Target, an antibiotic biosynthesis monooxygenase from Actinomycetes: MIVRMWEATIAPGRYDEAVEWVRRDLVKRALFTAGCMAAEILVHEGSPASVVLLTRWDVAPVFAEGPPDGMFVRARAQHLQTLRPDIA

Starting binder, a nanobody (VHH): QVQLQESGGGLVQAGGSLRLSCTYSGQIYSNDVMGWFRQAPGKERETVATIGASPDTTQYADAVKGRFTISRDNAKDTVYLEMNSLKPEDTAVYYCASTDYRGGGIAKLNWGQGTQVTVSS

Co-folded model of the target and the binder:
């Protein structure tokens, strides 16, 4: 299980537009990419605002978020391995 | 919970046609997206076609454009894949899937068990 964490800082004044793009366009494209199992959106409504998309994959993802120009001031992705807790 | 059942697969000659059906049970919301996927032996599963509900949109993989048509009949809780001008390279197990947003902010796909399509040359 691989988790792709895409995190992005939202351009000033574009919070609602950016969140809507993530909720509708980006999540759909991720879920319908081969190997994608799930998607979760996390937001921080601050100054600056930010969004994180977590996607879960059963194979190494071949996927690019492709944000619209100017919607985000920075973005990055990384792949994480899951670690099960050891709770008795 | 949503359950999906594919039917309509089989053996067909190249140039022939098949219609796949995917009947779903459980609650499907109007904004859920449904789709057809396929996996040939030794290959990765790939998207064939998707159909949305709001806005109602369809999308197709380049390899099937003009030959396959996805459609949805909400009165019958069924999604169809009309496959025409079939080629041997269309041979695969075909899966139906739907989006599921009910997991506390986690979106995922619900999958059917698949139906085999074999196109003979």

The site includes a helical stretch of the target, with basic Arg23, Arg24, Lys28 and Arg29 and hydrophobic Val27, Leu31 and Phe32. A loop carrying Thr33 and Ala34 leads into a strand from Met37 to Ile41, and Val59 lies in another loop. Numbering runs sequentially along each chain and follows no antibody scheme.

All structures and effects on binding here are computed, reflecting how a structure prediction model judges the interface, and none is measured. Each candidate is compared with the parent sequence, the best design so far. The first parent is the starting nanobody, which the model cannot place confidently on the target.

## Candidate 1: G105P

The G105P change in CDR3 is predicted to hurt binding. Proline restricts a backbone that glycine leaves flexible, but neither version has a reliable pose, so contacts cannot explain the loss. The binder keeps Gly105.

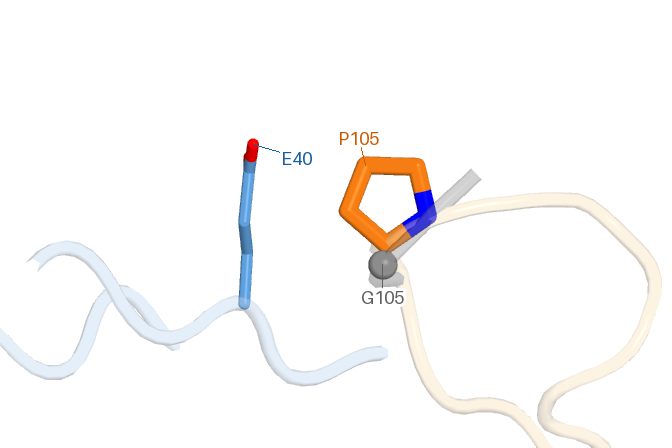
G105P near target Glu40, with the old side chain gray, the new one orange and target residues blue. Here and below, any dashes link polar atoms that lie close in one sampled model; the description keeps to bonds found in a majority of the models.

## Candidate 2: L109W

With L109W in CDR3, the modelled binder may well hold the target less avidly. Tryptophan needs more room than leucine, though with the placement still uncertain, crowding is only a guess. Leu109 stays.

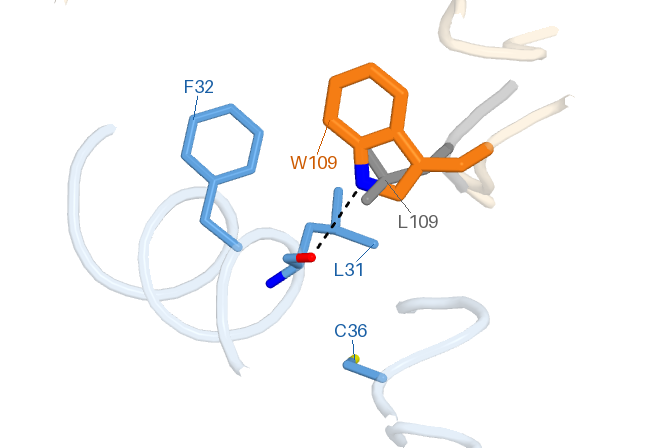
L109W with target Leu31, Phe32 and Cys36.

## Candidate 3: G52D

By the model's reckoning, the G52D variant is a stronger binder than the parent sequence. A credible pose emerges, in which the new CDR2 aspartate forms a salt bridge with target Lys28. A negative charge suits this basic helix and plausibly helps orient the nanobody. This candidate becomes the parent sequence.

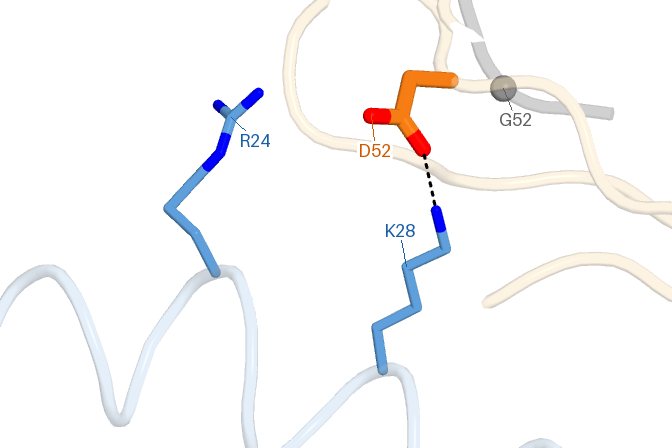
G52D with target Arg24 and Lys28.

## Candidate 4: L109Y

The L109Y change is predicted to hurt binding badly. In the parent, Leu109 rests against target Leu31 and Phe32; with tyrosine, the model cannot settle on a pose. Both aromatics have now lost here, suggesting that this hydrophobic patch accommodates leucine better than a large, rigid ring. Leu109 is retained.

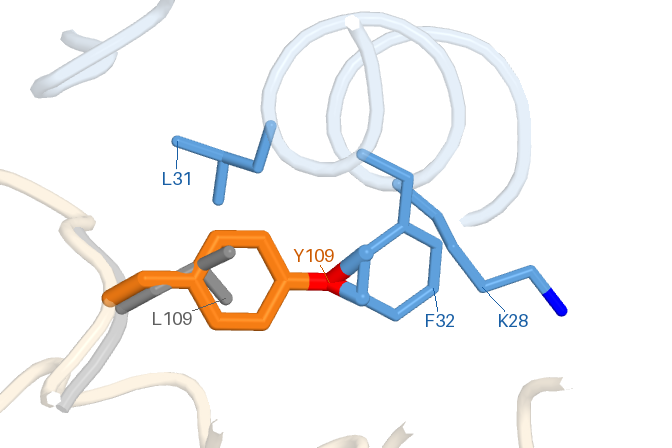
L109Y with target Lys28, Leu31 and Phe32.

## Candidate 5: T99F, G105F, L109I

With T99F, G105F and L109I, all in CDR3, the binder is expected to bind far less avidly. In the parent, Thr99 meets target Phe32, Gly105 grazes target Ala39 and Glu40, and Leu109 covers target Leu31 and Phe32. The variant has no dependable pose. Two added rings may overfill the interface, but no single replacement can be blamed, and none is kept.

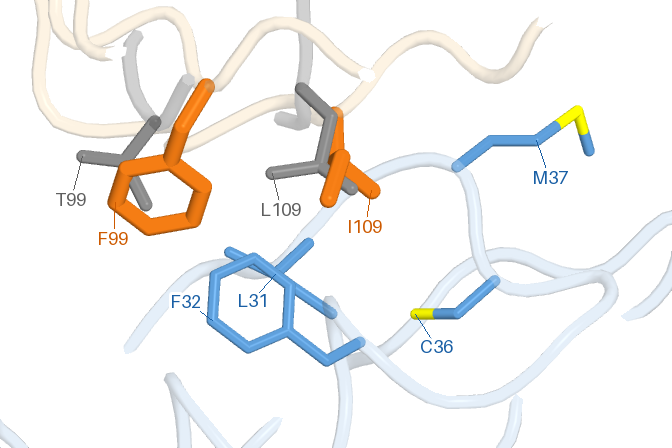
L109I and T99F with target Leu31, Phe32, Cys36 and Met37.

## Candidate 6: I106M

By the model's reckoning, the I106M variant binds about as well as the parent sequence. In CDR3, Ile106 lies against target Glu40, whereas methionine touches target Ala38. One contact along the strand apparently substitutes for another, and the parent is unchanged.

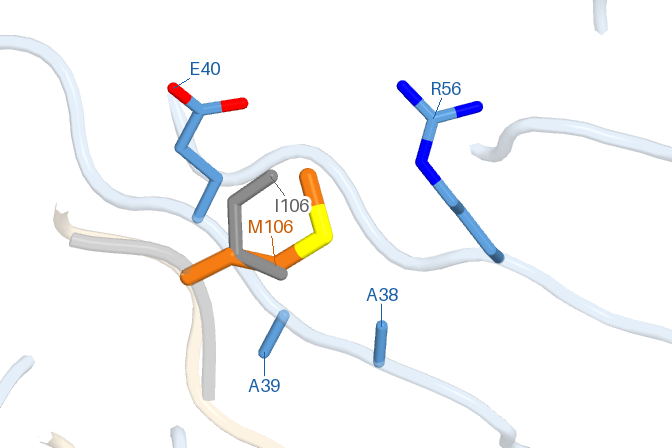
I106M with target Ala38, Ala39, Glu40 and Arg56.

## Candidate 7: D52Q

The D52Q change is predicted to weaken binding. Glutamine is longer and uncharged, so it cannot reproduce the salt bridge to target Lys28, and the pose becomes uncertain. Aspartate now beats both glycine and glutamine, which suggests that its charge matters in this parent. Asp52 stays.

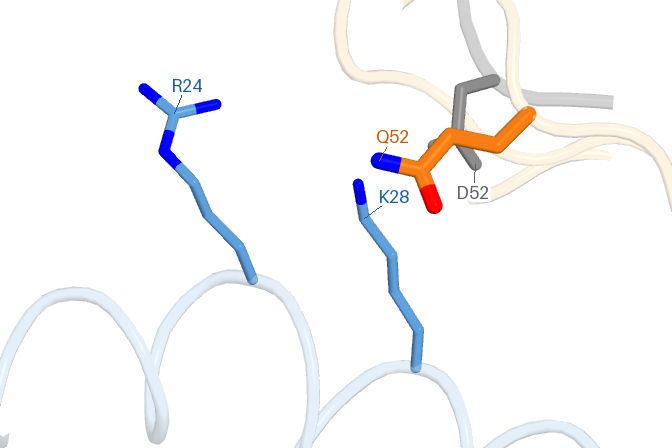
D52Q with target Arg24 and Lys28.

## Candidate 8: V33A

With V33A in CDR1, the modelled binder may well grip the target far more avidly. Valine and alanine both sit against target Lys28 and Phe32, so the partners alone do not explain the gain. Perhaps removing valine's two methyl branches lets the nanobody settle more comfortably against the helix. This is the new parent sequence.

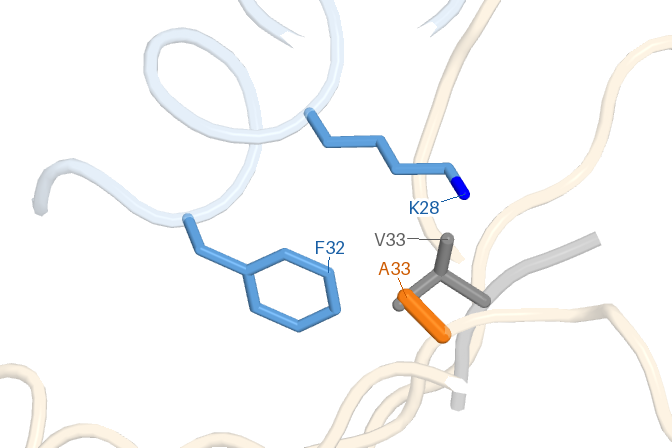
V33A with target Lys28 and Phe32.

## Candidate 9: A33E

By the model's reckoning, the A33E variant is a much weaker binder than the parent sequence. Glutamate touches the same target residues, Lys28 and Phe32, yet forms no salt bridge with the lysine. The likely problem is a larger, charged side chain in a tight, largely nonpolar spot. Ala33 remains.

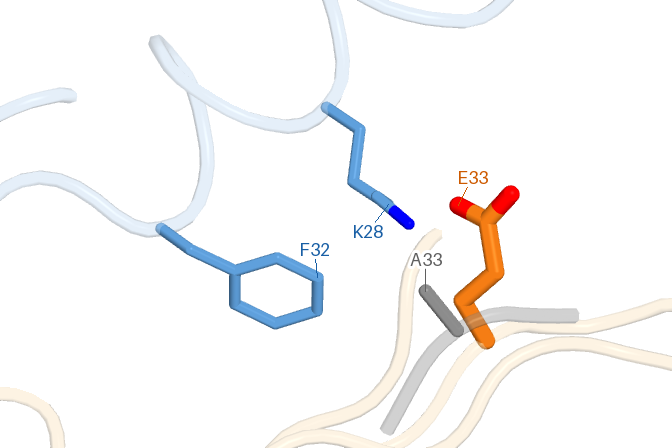
A33E with target Lys28 and Phe32.

## Candidate 10: A33S, A53V, I106R

Together, A33S, A53V and I106R are predicted to hurt binding. Ser33 keeps alanine's contacts with target Lys28 and Phe32 but adds a polar hydroxyl. Position 53, in CDR2, makes no consistent contact either way. Arg106 shifts from isoleucine's partner, target Glu40, to target Ala38 and Arg56, bringing two positive charges close, while binder Lys108 loses its contact with Ala38. Repulsion or the hydroxyl could be responsible, and all three replacements are dropped.

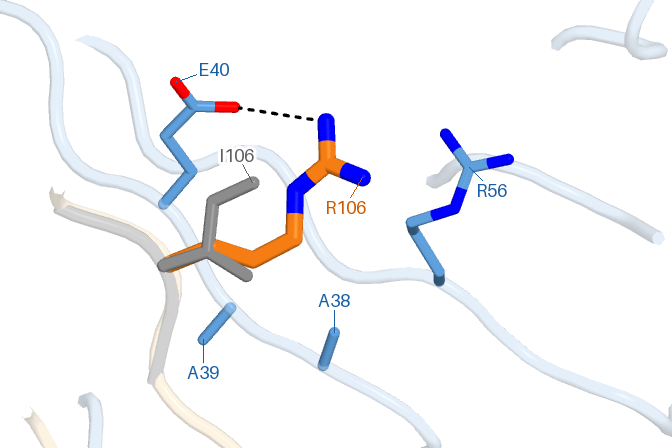
I106R with target Ala38, Ala39, Glu40 and Arg56.

## Candidate 11: G105R

With G105R, the binder is expected to bind far less avidly. Glycine and arginine both only brush target Ala39, Glu40 and Ile41, so the contacts offer no explanation. The loop may need glycine's small size or backbone freedom, which would also fit the proline result. Gly105 is kept.

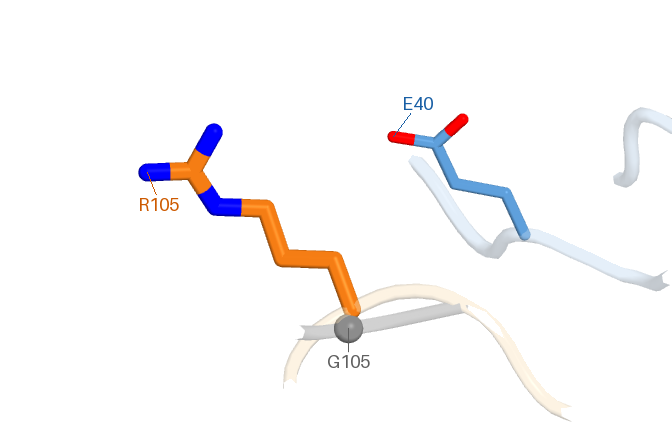
G105R with target Glu40.

## Candidate 12: T50R, I106R, A107F

By the model's reckoning, the variant with T50R, I106R and A107F is a stronger binder than the parent sequence. In CDR2, Arg50 touches target Phe32 as threonine did, and in CDR3, Arg106 this time stays against target Glu40. Phe107 preserves alanine's backbone hydrogen bond to target Ala39 and adds packing against target Val27 and Ile41.

Binder Gly105 also gains a backbone hydrogen bond with Ile41, extending the pairing along the target strand, while binder Asp52 loses its contact and salt bridge with target Lys28. The ring bridging helix and strand is an attractive explanation, but its effect is not isolated. All three replacements enter the parent sequence.

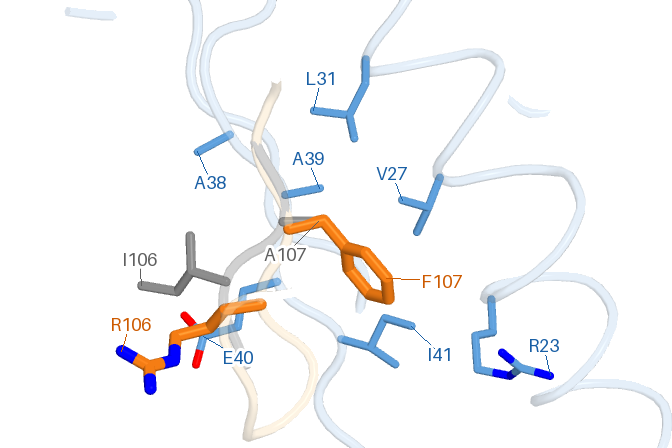
A107F and I106R with target Val27, Ala39, Glu40 and Ile41.

## Candidate 13: P55D, T99V, G104Q

The combined P55D, T99V and G104Q change is predicted to be about neutral for binding. Position 55 in CDR2 has no lasting target contact with either residue. In CDR3, Val99 packs against target Leu31, where threonine only skims Leu31 and Phe32, and position 104 remains marginal to target Glu40 and Ile41. These positions seem tolerant, unless their effects cancel. The parent stands.

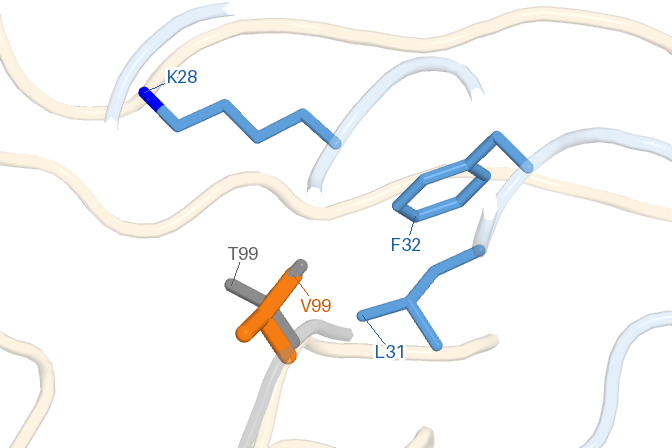
T99V with target Lys28, Leu31 and Phe32.

## Candidate 14: M34L, R50T, F107P

With M34L, R50T and F107P, the modelled binder may well bind far less avidly. In the parent, CDR1 Met34 grazes target Phe32 and Arg50 lies against it, while Phe107 engages target Val27, Ala39 and Ile41. The variant cannot be placed reliably. Proline lacks both the aromatic ring and the backbone NH useful for strand pairing, making it a reasonable suspect, though the other two may contribute. None is kept.

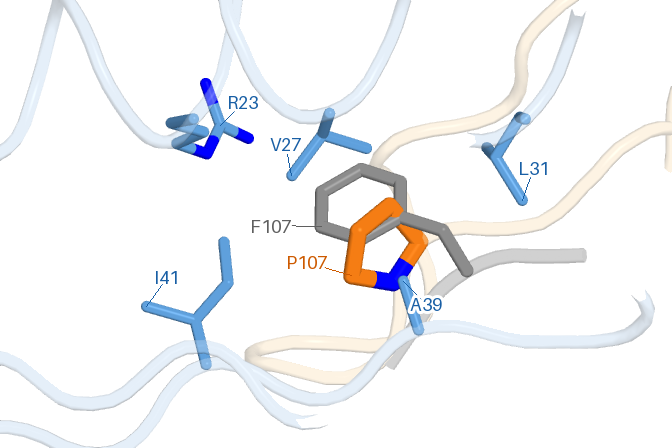
F107P with target Val27, Ala39 and Ile41.

## Candidate 15: R50W, G105D, L109I

By the model's reckoning, the variant with R50W, G105D and L109I is a weaker binder than the parent sequence. Trp50 reaches beyond target Phe32 to Lys28 and Arg29. Asp105 keeps the backbone bond to target Ile41, packs against that residue and forms a salt bridge with target Arg23. Ile109 retains target Leu31 and Phe32, adding packing and a backbone bond with target Met37. Binder Phe37 now meets target Ala34, and binder Asp52 regains its bridge to target Lys28.

These gains do not explain the loss, and show that a richer set of contacts need not mean a better design. Giving up glycine at 105 may be the cost, but that is not isolated. The parent is retained.

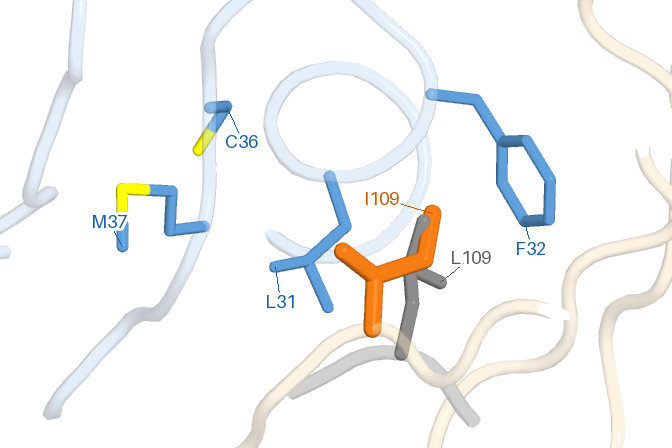
L109I with target Leu31, Phe32, Cys36 and Met37.

## Candidate 16: R50V

The R50V change is predicted to leave binding about the same. Valine touches target Phe32 as arginine does, and binder Asp52 recovers its contact and salt bridge with target Lys28. Arginine therefore seems dispensable here, and the restored bridge brings no net gain. The parent keeps Arg50.

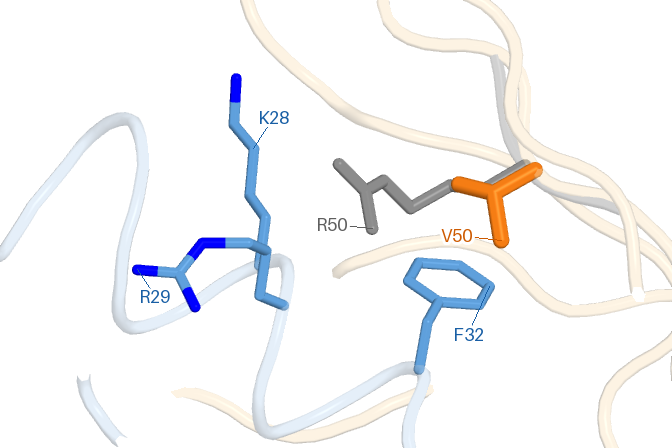
R50V with target Lys28, Arg29 and Phe32.

## Candidate 17: R50T, R106S, F107G

With R50T, R106S and F107G, the binder is expected to bind far less avidly. The parent's side chains meet target Phe32, Glu40, and Val27 and Ile41, respectively; with all three shortened, no convincing pose remains. Since position 50 tolerates valine, which resembles threonine in shape, suspicion falls on the two CDR3 replacements, especially the lost ring. The parent stays.

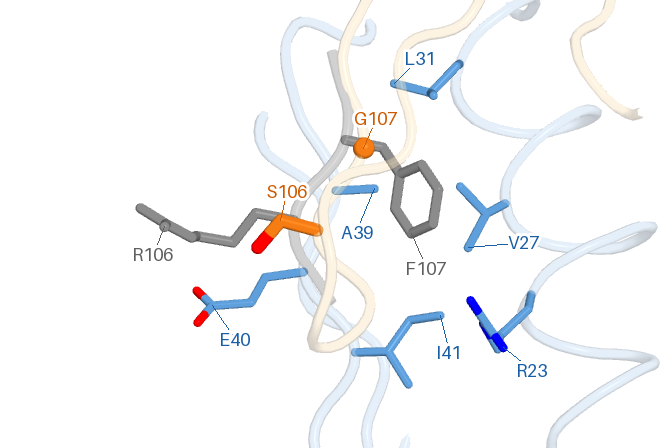
F107G and R106S with target Val27, Ala39, Glu40 and Ile41.

## What the target wants

The best design is candidate 12, carrying V33A, T50R, G52D, I106R and A107F. It has a confident modelled interface and is predicted to bind far better than the starting nanobody.

Its sequence: QVQLQESGGGLVQAGGSLRLSCTYSGQIYSNDAMGWFRQAPGKERETVARIDASPDTTQYADAVKGRFTISRDNAKDTVYLEMNSLKPEDTAVYYCASTDYRGGGRFKLNWGQGTQVTVSS

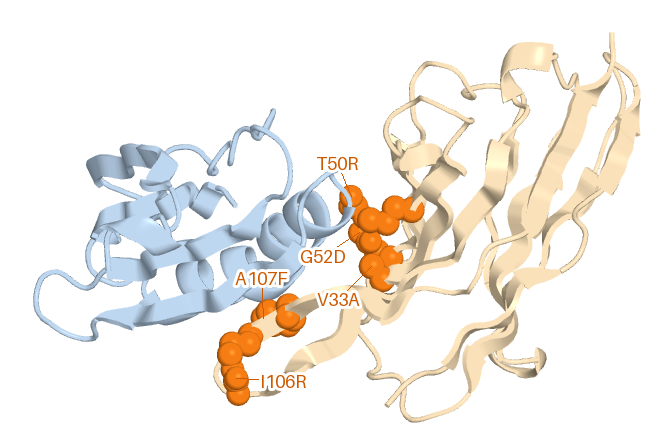
The whole final complex, with the target pale blue, the binder pale orange and side chains that differ from the start as orange spheres.

The predictions favor enclosing target Phe32, here with binder Ala33, Phe37, Arg50, Ala97 and Leu109. Position 33 does best with a small, nonpolar side chain, and 109 with leucine, which also covers target Leu31. Position 50 accepts arginine or valine. Around this core, binder Thr47 hydrogen-bonds to the target backbone at Phe32 and Ala34, while binder Asn31 and Ser54 make backbone-mediated hydrogen bonds with target Lys28 and Arg24, respectively.

They also favor pairing CDR3 with the target strand, through backbone bonds from binder Gly105 to Ile41 and from binder Phe107 to Ala39. Position 105 does best as glycine and 106 tolerates several sizable side chains. A hydrophobic ring at 107 appears to suit target Val27 and Ile41, although it is never tested alone. Aspartate at binder position 52 helps establish the early pose, but its bridge to target Lys28 is absent from the best design.

The models argue against bulk or charge at binder position 33, aromatics at 109 and replacing Gly105. Less certainly, they discourage proline or glycine at 107 and a positive charge close to target Arg56.